Design review of a minibinder against a cupin barrel protein

The target, a Cupin 2 conserved barrel domain-containing protein from leotiomyceta: MKSSKAAEAEVRSWGYRHVFTWTDSANGNNEKPKRSTHTPPPRPFTNIHVKAHYAPHTHSGKTTHLILRGGLTMAYPDDATPRKETLGVGARWDVEANRKHEVWVGEEGCTYVIGE

The starting minibinder, 94 residues long: MIERLLEKVKGNFTKEQLDILREILKDVQEKIENGTFEAKKTFEALLKYEEKYGVSIDVNPEDNAAKVMFPDNTALFIKVEEEEDGKLGIYLIQ

A model of the two together, with the target as the first chain:
Amino acid sequence: MKSSKAAEAEVRSWGYRHVFTWTDSANGNNEKPKRSTHTPPPRPFTNIHVKAHYAPHTHSGKTTHLILRGGLTMAYPDDATPRKETLGVGARWDVEANRKHEVWVGEEGCTYVIGE
Amino acid sequence: MIERLLEKVKGNFTKEQLDILREILKDVQEKIENGTFEAKKTFEALLKYEEKYGVSIDVNPEDNAAKVMFPDNTALFIKVEEEEDGKLGIYLIQ
Repeated sequence: MKSSKAAEAEVRSWGYRHVFTWTDSANGNNEKPKRSTHTPPPRPFTNIHVKAHYAPHTHSGKTTHLILRGGLTMAYPDDATPRKETLGVGARWDVEANRKHEVWVGEEGCTYVIGE
Repeated sequence: MIERLLEKVKGNFTKEQLDILREILKDVQEKIENGTFEAKKTFEALLKYEEKYGVSIDVNPEDNAAKVMFPDNTALFIKVEEEEDGKLGIYLIQ
């Protein structure tokens, strides 16, 4: 397993300026419990999805993602026949500027390096 | 400064979401301008916005980064980096 520091250096060598490592859990990010004591869950109380999800979005420049642990599934929703593709450890996923894409985090979570 | 940053990402967010992001970014920028930015303390202070606006905030102080995610699963990473002149800058990443 490549260390995050070594992986970040590799992504910087590909020409990306803003490089950092992120870990998403398999639990959804949009249903976090409130952090204060005595606070009930938010209303309406909606069950979170099993997998974390990033809604369709774009970047103004090209970006890269290098998977270090776990996996993610991606799709291009504006393609005529969108297909989901699951990416695992060692995979590099580059996204062209302004190409809309959508991401689901795998059941084991995902640690990846982002480069922009 | 903050408006220039938001202009780069505005197409991914509603006007209400941009207003929330502006408030969050002002908190970070204030710490930078005052010379009191410290990643753990600064980003953890943003957690107050989870209850205020119903957003999810995750912090990674080791990489000087935080993520804001709205209930509709739109997200923004906030990264603070030291620039060549030693000053800290804010970068927004999707």

The site centred on a hydrophobic patch formed by target strand residues F20, W22 and I114 and loop residue Y54, against which the binder laid its own strands. Around the patch, the target offered polar side chains, including E8, H18, D24 and E116, and loop segments at N29 to R35 and H53 to H59. Every structure and binding outcome described here was computed rather than measured. Each variant was made from the incumbent, the best design up to that point, and all changes were to binder residues.

1. N60T and E81I replaced two hydrogen-bonding residues: N60 bonded to the backbone of target T21 and lay against W22, while E81 bonded to target H18. Predicted binding was weaker, and the starting design stayed. The threonine kept only the W22 contact, and the isoleucine scarcely reached H18. Binder Q94 also lost its backbone bond to target E116. The missing hydrogen bonds probably mattered, though the two changes could not be judged separately.

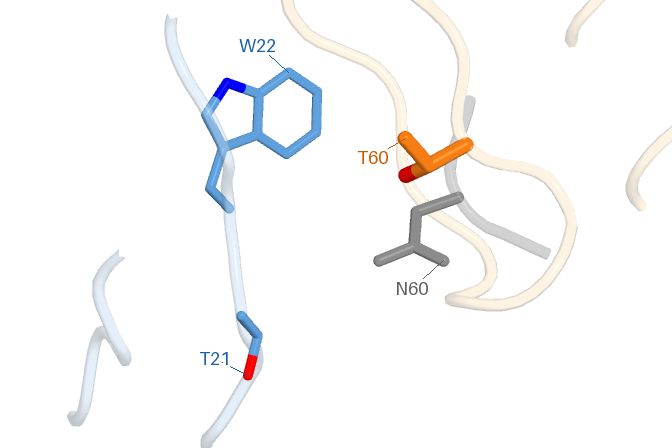
N60T beside target T21 and W22, with the old side chain in gray, the new one in orange and target residues in blue. In every panel, a dashed line is a polar contact in that particular model; the text counts only contacts that most of the models share.

2. N12H, E51L and A66L came together. N12 had touched target H57 and hydrogen-bonded to the side chain and backbone of T58, while E51 and A66 only grazed target K34 and W22, respectively. The variant was about level by the score and was not kept. The histidine rested on T58 without those bonds, and neither leucine gained a firm contact. The contacts did not explain why the lost bonds cost so little.

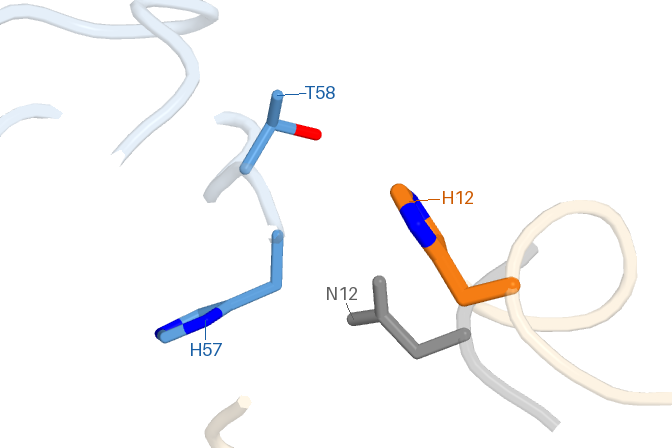
N12H with target H57 and T58.

3. L47Y was paired with E84D. L47 had leaned on target R35, and E84 had no lasting contact. Predicted binding was essentially unchanged, so the incumbent stood. The tyrosine made no steady contact and the aspartate only brushed target R17, suggesting that packing against R35 contributed little.

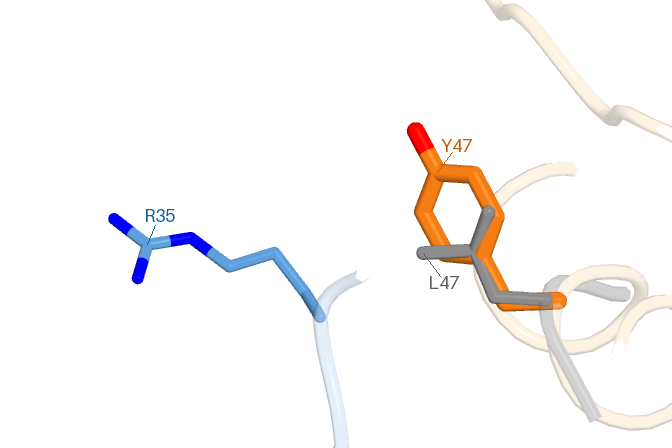
L47Y near target R35.

4. S56T, M69H and P71Y were applied next. S56 had bonded to the backbone of target N29, M69 had touched target N29 and Y54, and P71 had no regular partner. By the score, the variant was neither superior nor inferior, and it was set aside. The threonine lay against N29, while the histidine kept Y54 and bonded to the backbone of target H53. The tyrosine found no partner. Gains and losses may have balanced.

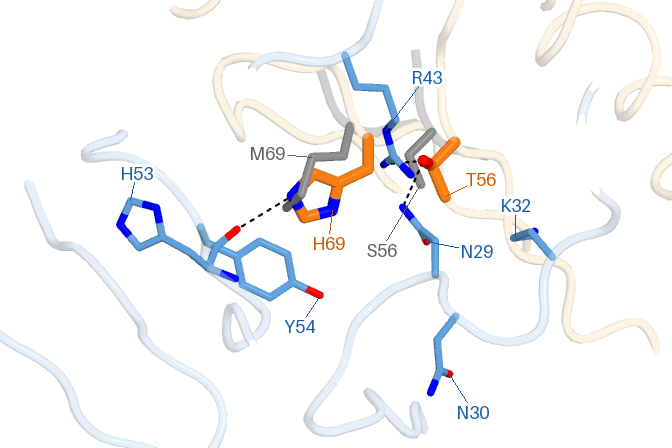
M69H and S56T among target N29, K32, H53 and Y54.

5. L47W and A65Y put large aromatic rings where the leucine had met target R35 and the alanine had met target F20. Predicted binding was far weaker, and both changes were dropped. The binder could no longer be placed with confidence, leaving no contacts to interpret. One possibility was that tyrosine was too bulky for the space beside F20, although the tryptophan could also have been responsible.

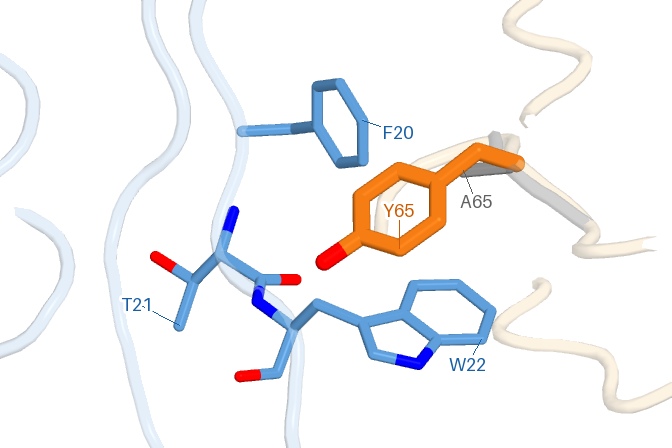
A65Y, laid onto the earlier design's pose, with target F20, T21 and W22.

6. L47Y and A65V altered the same two residues, which faced target R35 and F20. This variant was superior by the score and became the incumbent, carrying both changes forward. The tyrosine lay against R35, and the valine touched target W22 as well as F20. Since L47Y had brought no evident gain in variant 3, the valine was the likelier cause. Its small branched side chain suits a strand and plausibly filled space beside the two target rings.

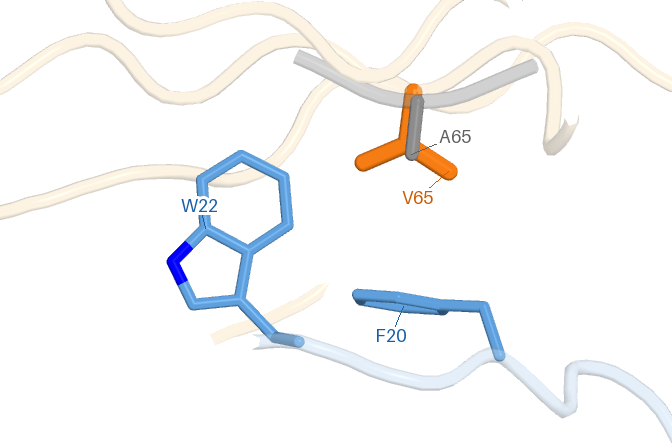
A65V against target F20 and W22.

7. N73G and L76V shortened two side chains on the binder's third strand. N73 had touched target V50, H53 and A55, with a hydrogen bond to H53 and a backbone-to-backbone bond with A55; L76 had no stable contact. Predicted binding hardly moved, and the incumbent remained. The pose shifted, and glycine retained only the A55 bond, which needs no side chain and may have been the more useful interaction.

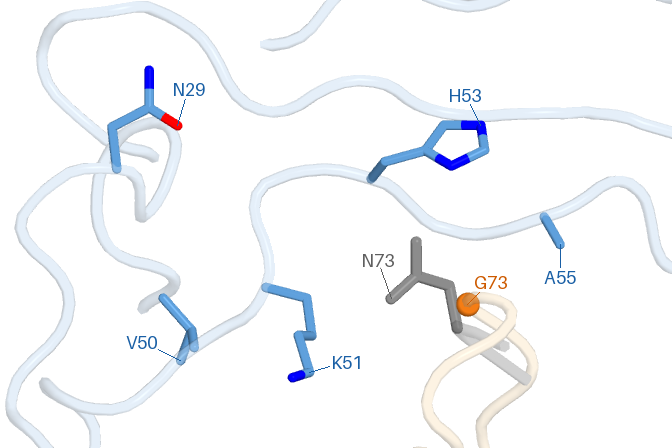
N73G with target V50, H53 and A55.

8. Y47L restored leucine where tyrosine had touched target R35, and S56D replaced a serine that had no steady contact in this incumbent. The result was roughly a tie by the score, and neither change was adopted. Neither new residue engaged the target consistently. Because binder V65 was still present, this supported the inference that the earlier gain owed little to the tyrosine.

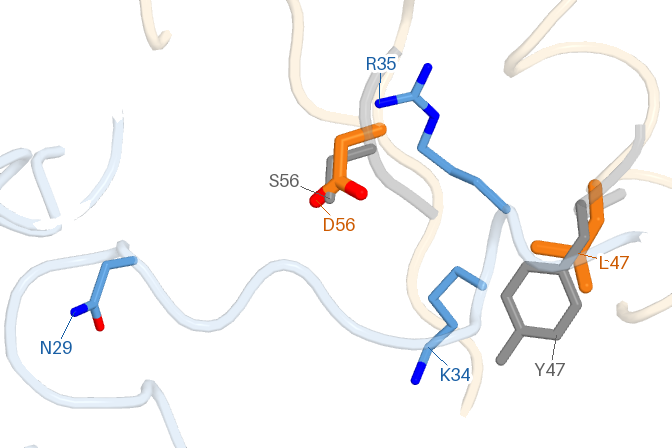
S56D and Y47L near target N29, K34 and R35.

9. E16Q, D63L and V65I were combined. E16 had no lasting contact, D63 touched target F20 and formed a salt bridge with K5 while lying near the like-charged E8, and V65 sat on target F20 and W22. Predicted binding was much weaker, so the variant was discarded. The leucine only grazed target T21, whereas the isoleucine still met both rings. Losing the salt bridge without a replacement may have hurt, as may extra bulk at binder position 65.

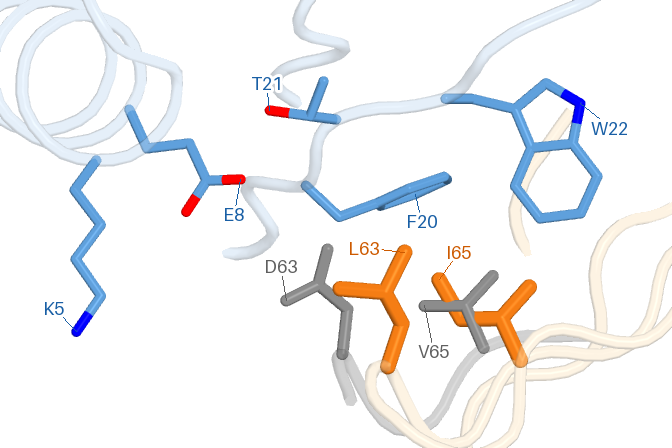
D63L and V65I with target K5, E8, F20, T21 and W22.

10. D58F, E81R and L92P affected three binder strands. D58 had touched target W22 and paired with K32, E81 had bonded to target H18, and L92 had just reached target E116. The variant proved far inferior by the score and was dropped. The phenylalanine met target W22, G28 and N29 but lost the salt bridge. The arginine bonded to H18 and the backbone of target R17, bringing two positive charges together. The proline made no steady contact and, lacking a backbone NH, may have disrupted its strand. Any of these could have contributed.

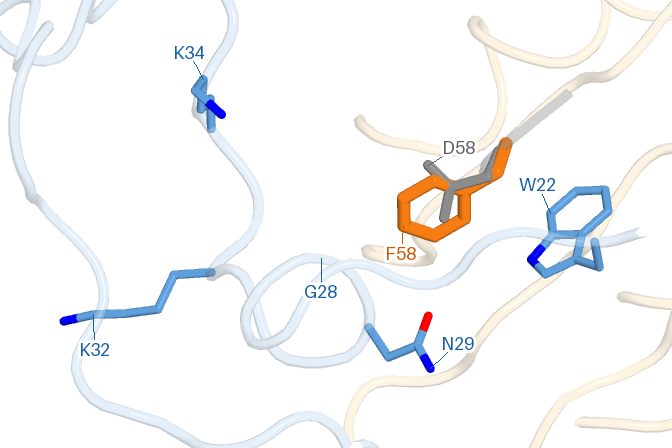
D58F with target W22, G28, N29 and K32.

11. D63Y, K67R and Y91V were made together. D63 had sat by target K5, E8 and F20; K67 had touched target W22, bonded to Y54 and formed a salt bridge with D24; Y91 had rested on target H18. Predicted binding was stronger, and all three changes entered the new incumbent. Binder Y63 hydrogen-bonded to target E8 and packed against E8, F20 and T21. The arginine kept the lysine's interactions and added target N29, while the valine still touched H18. Exchanging repulsion at E8 for a hydrogen bond was a plausible benefit, but no change was isolated.

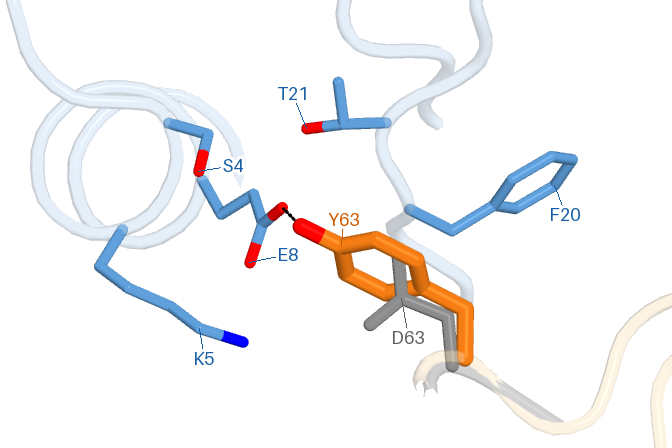
D63Y with target K5, E8, F20 and T21.

12. D58E lengthened an acid that lay on target W22, and F77Y added a hydroxyl to a ring touching target F20, W22 and I114. The pair was inferior by the score and was not kept. The glutamate touched W22 and target K32 but came near the negative charge of target D24. The tyrosine preserved the ring's contacts and bonded to target Y54. Charge repulsion, or the cost of burying a hydroxyl, may have outweighed that bond.

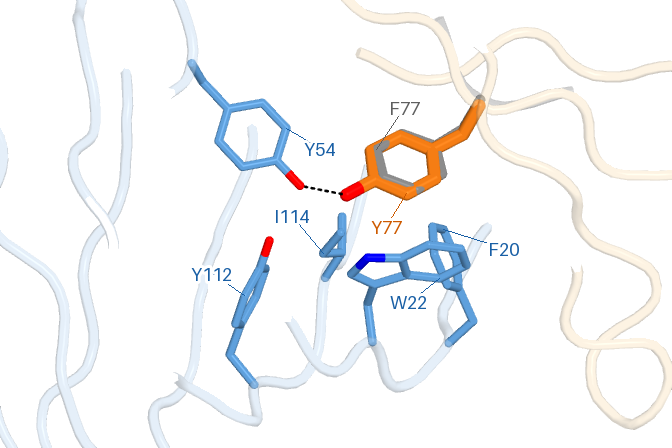
F77Y among target F20, W22, Y54 and I114.

13. N12S, E50D and I93L followed. N12 had bonded to target T58, E50 had formed a salt bridge with target K32, and I93 had touched target F20 and E116. Predicted binding came out weaker, leaving the incumbent in place. The leucine kept both contacts and added target H18, but the serine and aspartate lost their partners, probably for lack of reach. As variant 2 had tolerated losing the T58 bonds, the salt bridge was the stronger suspect.

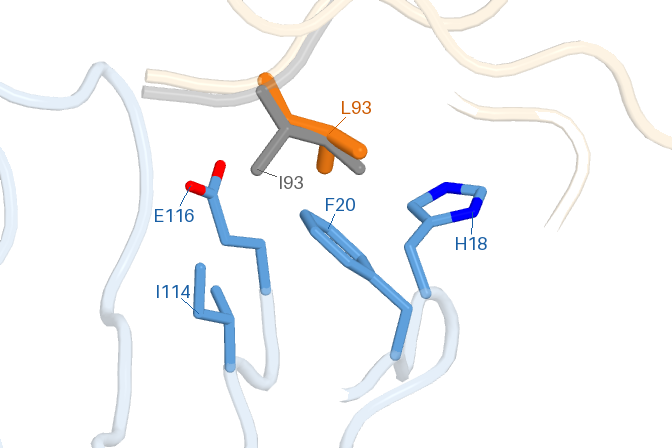
I93L with target H18, F20, I114 and E116.

14. N12T, R67M and Q94R replaced three polar residues. N12 had bonded to target T58, R67 to target D24 and Y54, and the backbone of Q94 to target H59 and E116. By the score this variant was far inferior, and it was rejected. In a shifted pose, the methionine lay on target W22 and Y54 without polar bonds, and the threonine scarcely met T58. The new arginine bonded to target H57 and H59 but lost E116, while binder Y63 lost target E8. The loss of several polar anchors probably explained the decline.

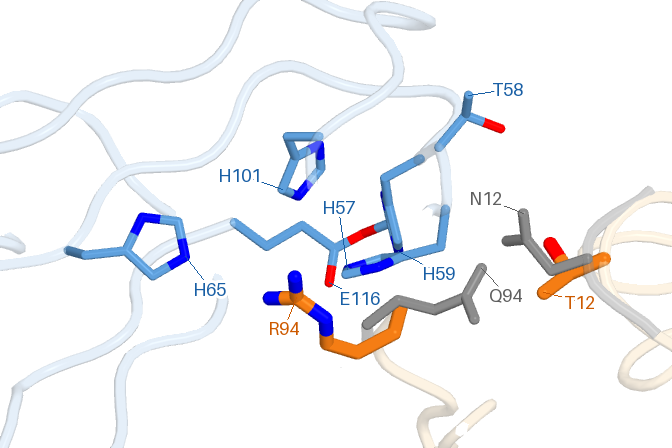
Q94R and N12T with target H57, T58, H59 and E116.

15. R67P and Q94I changed the arginine that touched target W22, D24, N29 and Y54 and the terminal glutamine that held target H59 and E116. Far weaker predicted binding ruled the variant out, and no reliable pose emerged. Proline could not supply the salt bridge to D24 and may have distorted the binder's second strand, though the isoleucine's share was unknown.

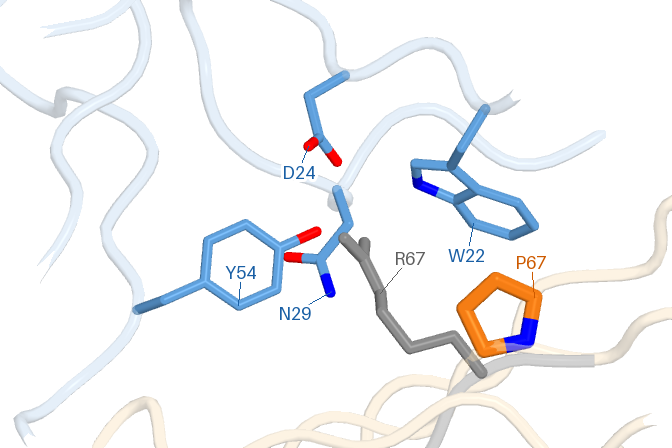
R67P, laid onto the earlier design's pose, with target W22, D24, N29 and Y54.

16. Y63S and M69T introduced smaller residues where Y63 had engaged target E8, F20 and T21 and M69 had touched target Y54. Predicted binding was weaker, and the incumbent stayed. The pose moved, leaving the serine in only faint contact with F20 and T21 and the threonine barely reaching target K51. New contacts arose elsewhere, but apparently did not make up for the lost packing and the bond to E8.

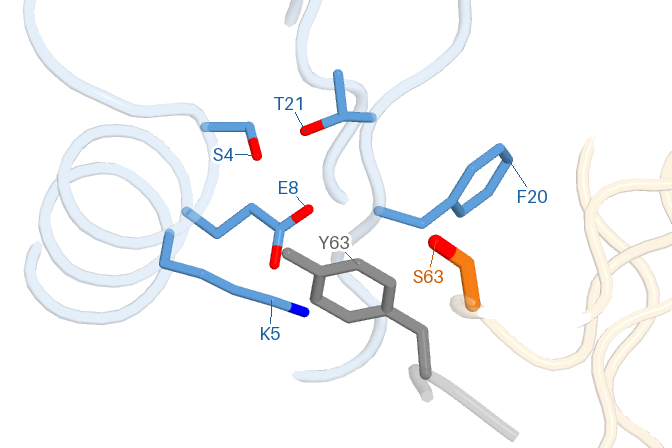
Y63S with target K5, E8, F20 and T21.

17. N60S accompanied Y63Q. In this incumbent N60 only brushed target T21 and W22, while Y63 bonded to target E8 and covered F20 and T21. The variant was comparable by the score and was not adopted. The serine touched W22. The glutamine kept the E8 bond and the contacts with F20 and T21, adding a bond to the T21 backbone. This suggested that reach and hydrogen bonding mattered more at binder position 63 than an aromatic ring.

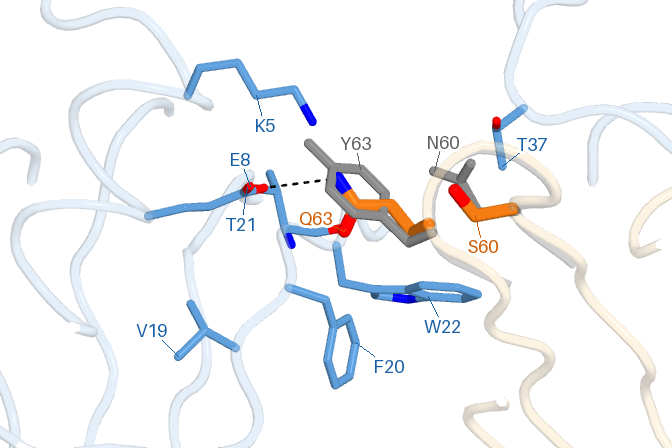
Y63Q and N60S with target E8, F20, T21 and W22.

18. S56N and V91H replaced a serine that now hydrogen-bonded to target K32 and a valine that rested on target H18. The variant was inferior by the score and was dropped. The asparagine only skimmed target N29 and K32, the histidine still touched H18, and binder Q94 lost its backbone bond to target E116. Either the lost bonds or greater polarity at binder position 91 could have been responsible.

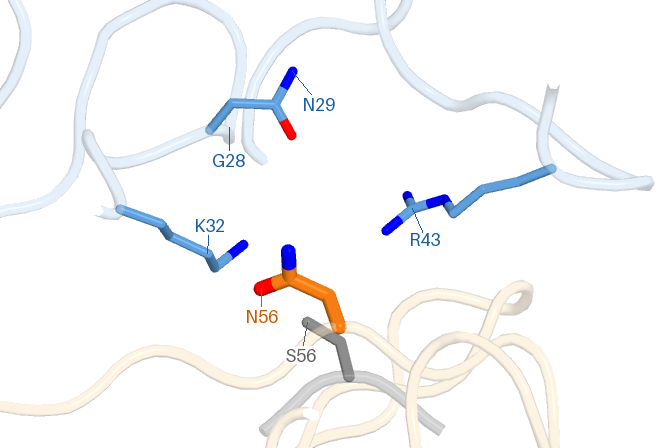
S56N near target G28, N29, K32 and R43.

19. S56L and V91Q revisited the same partners of target K32 and H18. Predicted binding was again weaker, so the incumbent held. The leucine made only glancing contact with target N30 and K32, the glutamine stayed on H18, and binder E62 lost a salt bridge with target K5. Earlier replacements of binder S56 had been tolerated when it had no bond to K32, so that bond may have mattered here. A preference for a hydrophobic or phenolic side chain at binder position 91 fitted the results equally well.

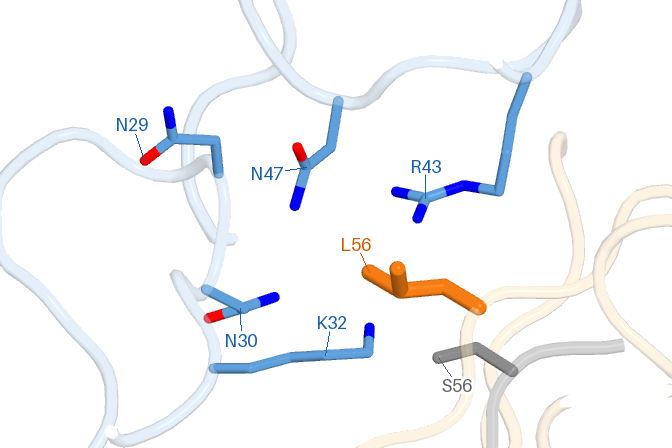
S56L near target N29, N30 and K32.

The best design overall was variant 11, which carried L47Y, D63Y, A65V, K67R and Y91V. Its predicted binding was far stronger than that of the starting design, and its interface was modelled with confidence.

Its sequence: MIERLLEKVKGNFTKEQLDILREILKDVQEKIENGTFEAKKTFEALYKYEEKYGVSIDVNPEYNVARVMFPDNTALFIKVEEEEDGKLGIVLIQ

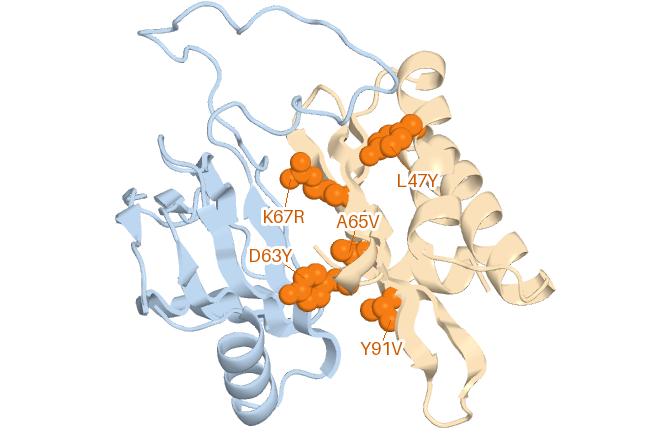
The final complex, with the target in pale blue, the binder in pale orange and side chains that differ from the start as orange spheres.

The predictions favored a hydrophobic strand surface over the target's aromatic patch, although every variant combined changes and single-position preferences remained inferences. Binder V65, F77 and I93 together covered target F20, W22 and I114, while binder M69 and A75 met target Y54. Valine appeared to be the best size tried at position 65, and phenylalanine was the safer choice at 77.

Around that core, the predictions favored polar side chains able to reach their partners: tyrosine or glutamine at binder position 63 for target E8, a long positive residue at 67 for target D24, and glutamate at 50 and serine at 56 for target K32. Binder E81 and V91 served target H18, and the backbones of binder N73 and Q94 held target A55, H59 and E116. Binder position 47 accepted leucine or tyrosine, and the side chain at 73 seemed dispensable. The predictions disfavored variants with proline in the interface strands, residues larger than valine at 65, like charges near target D24 or R17, or shorter or nonpolar residues in place of the partners of target E8, D24 and K32.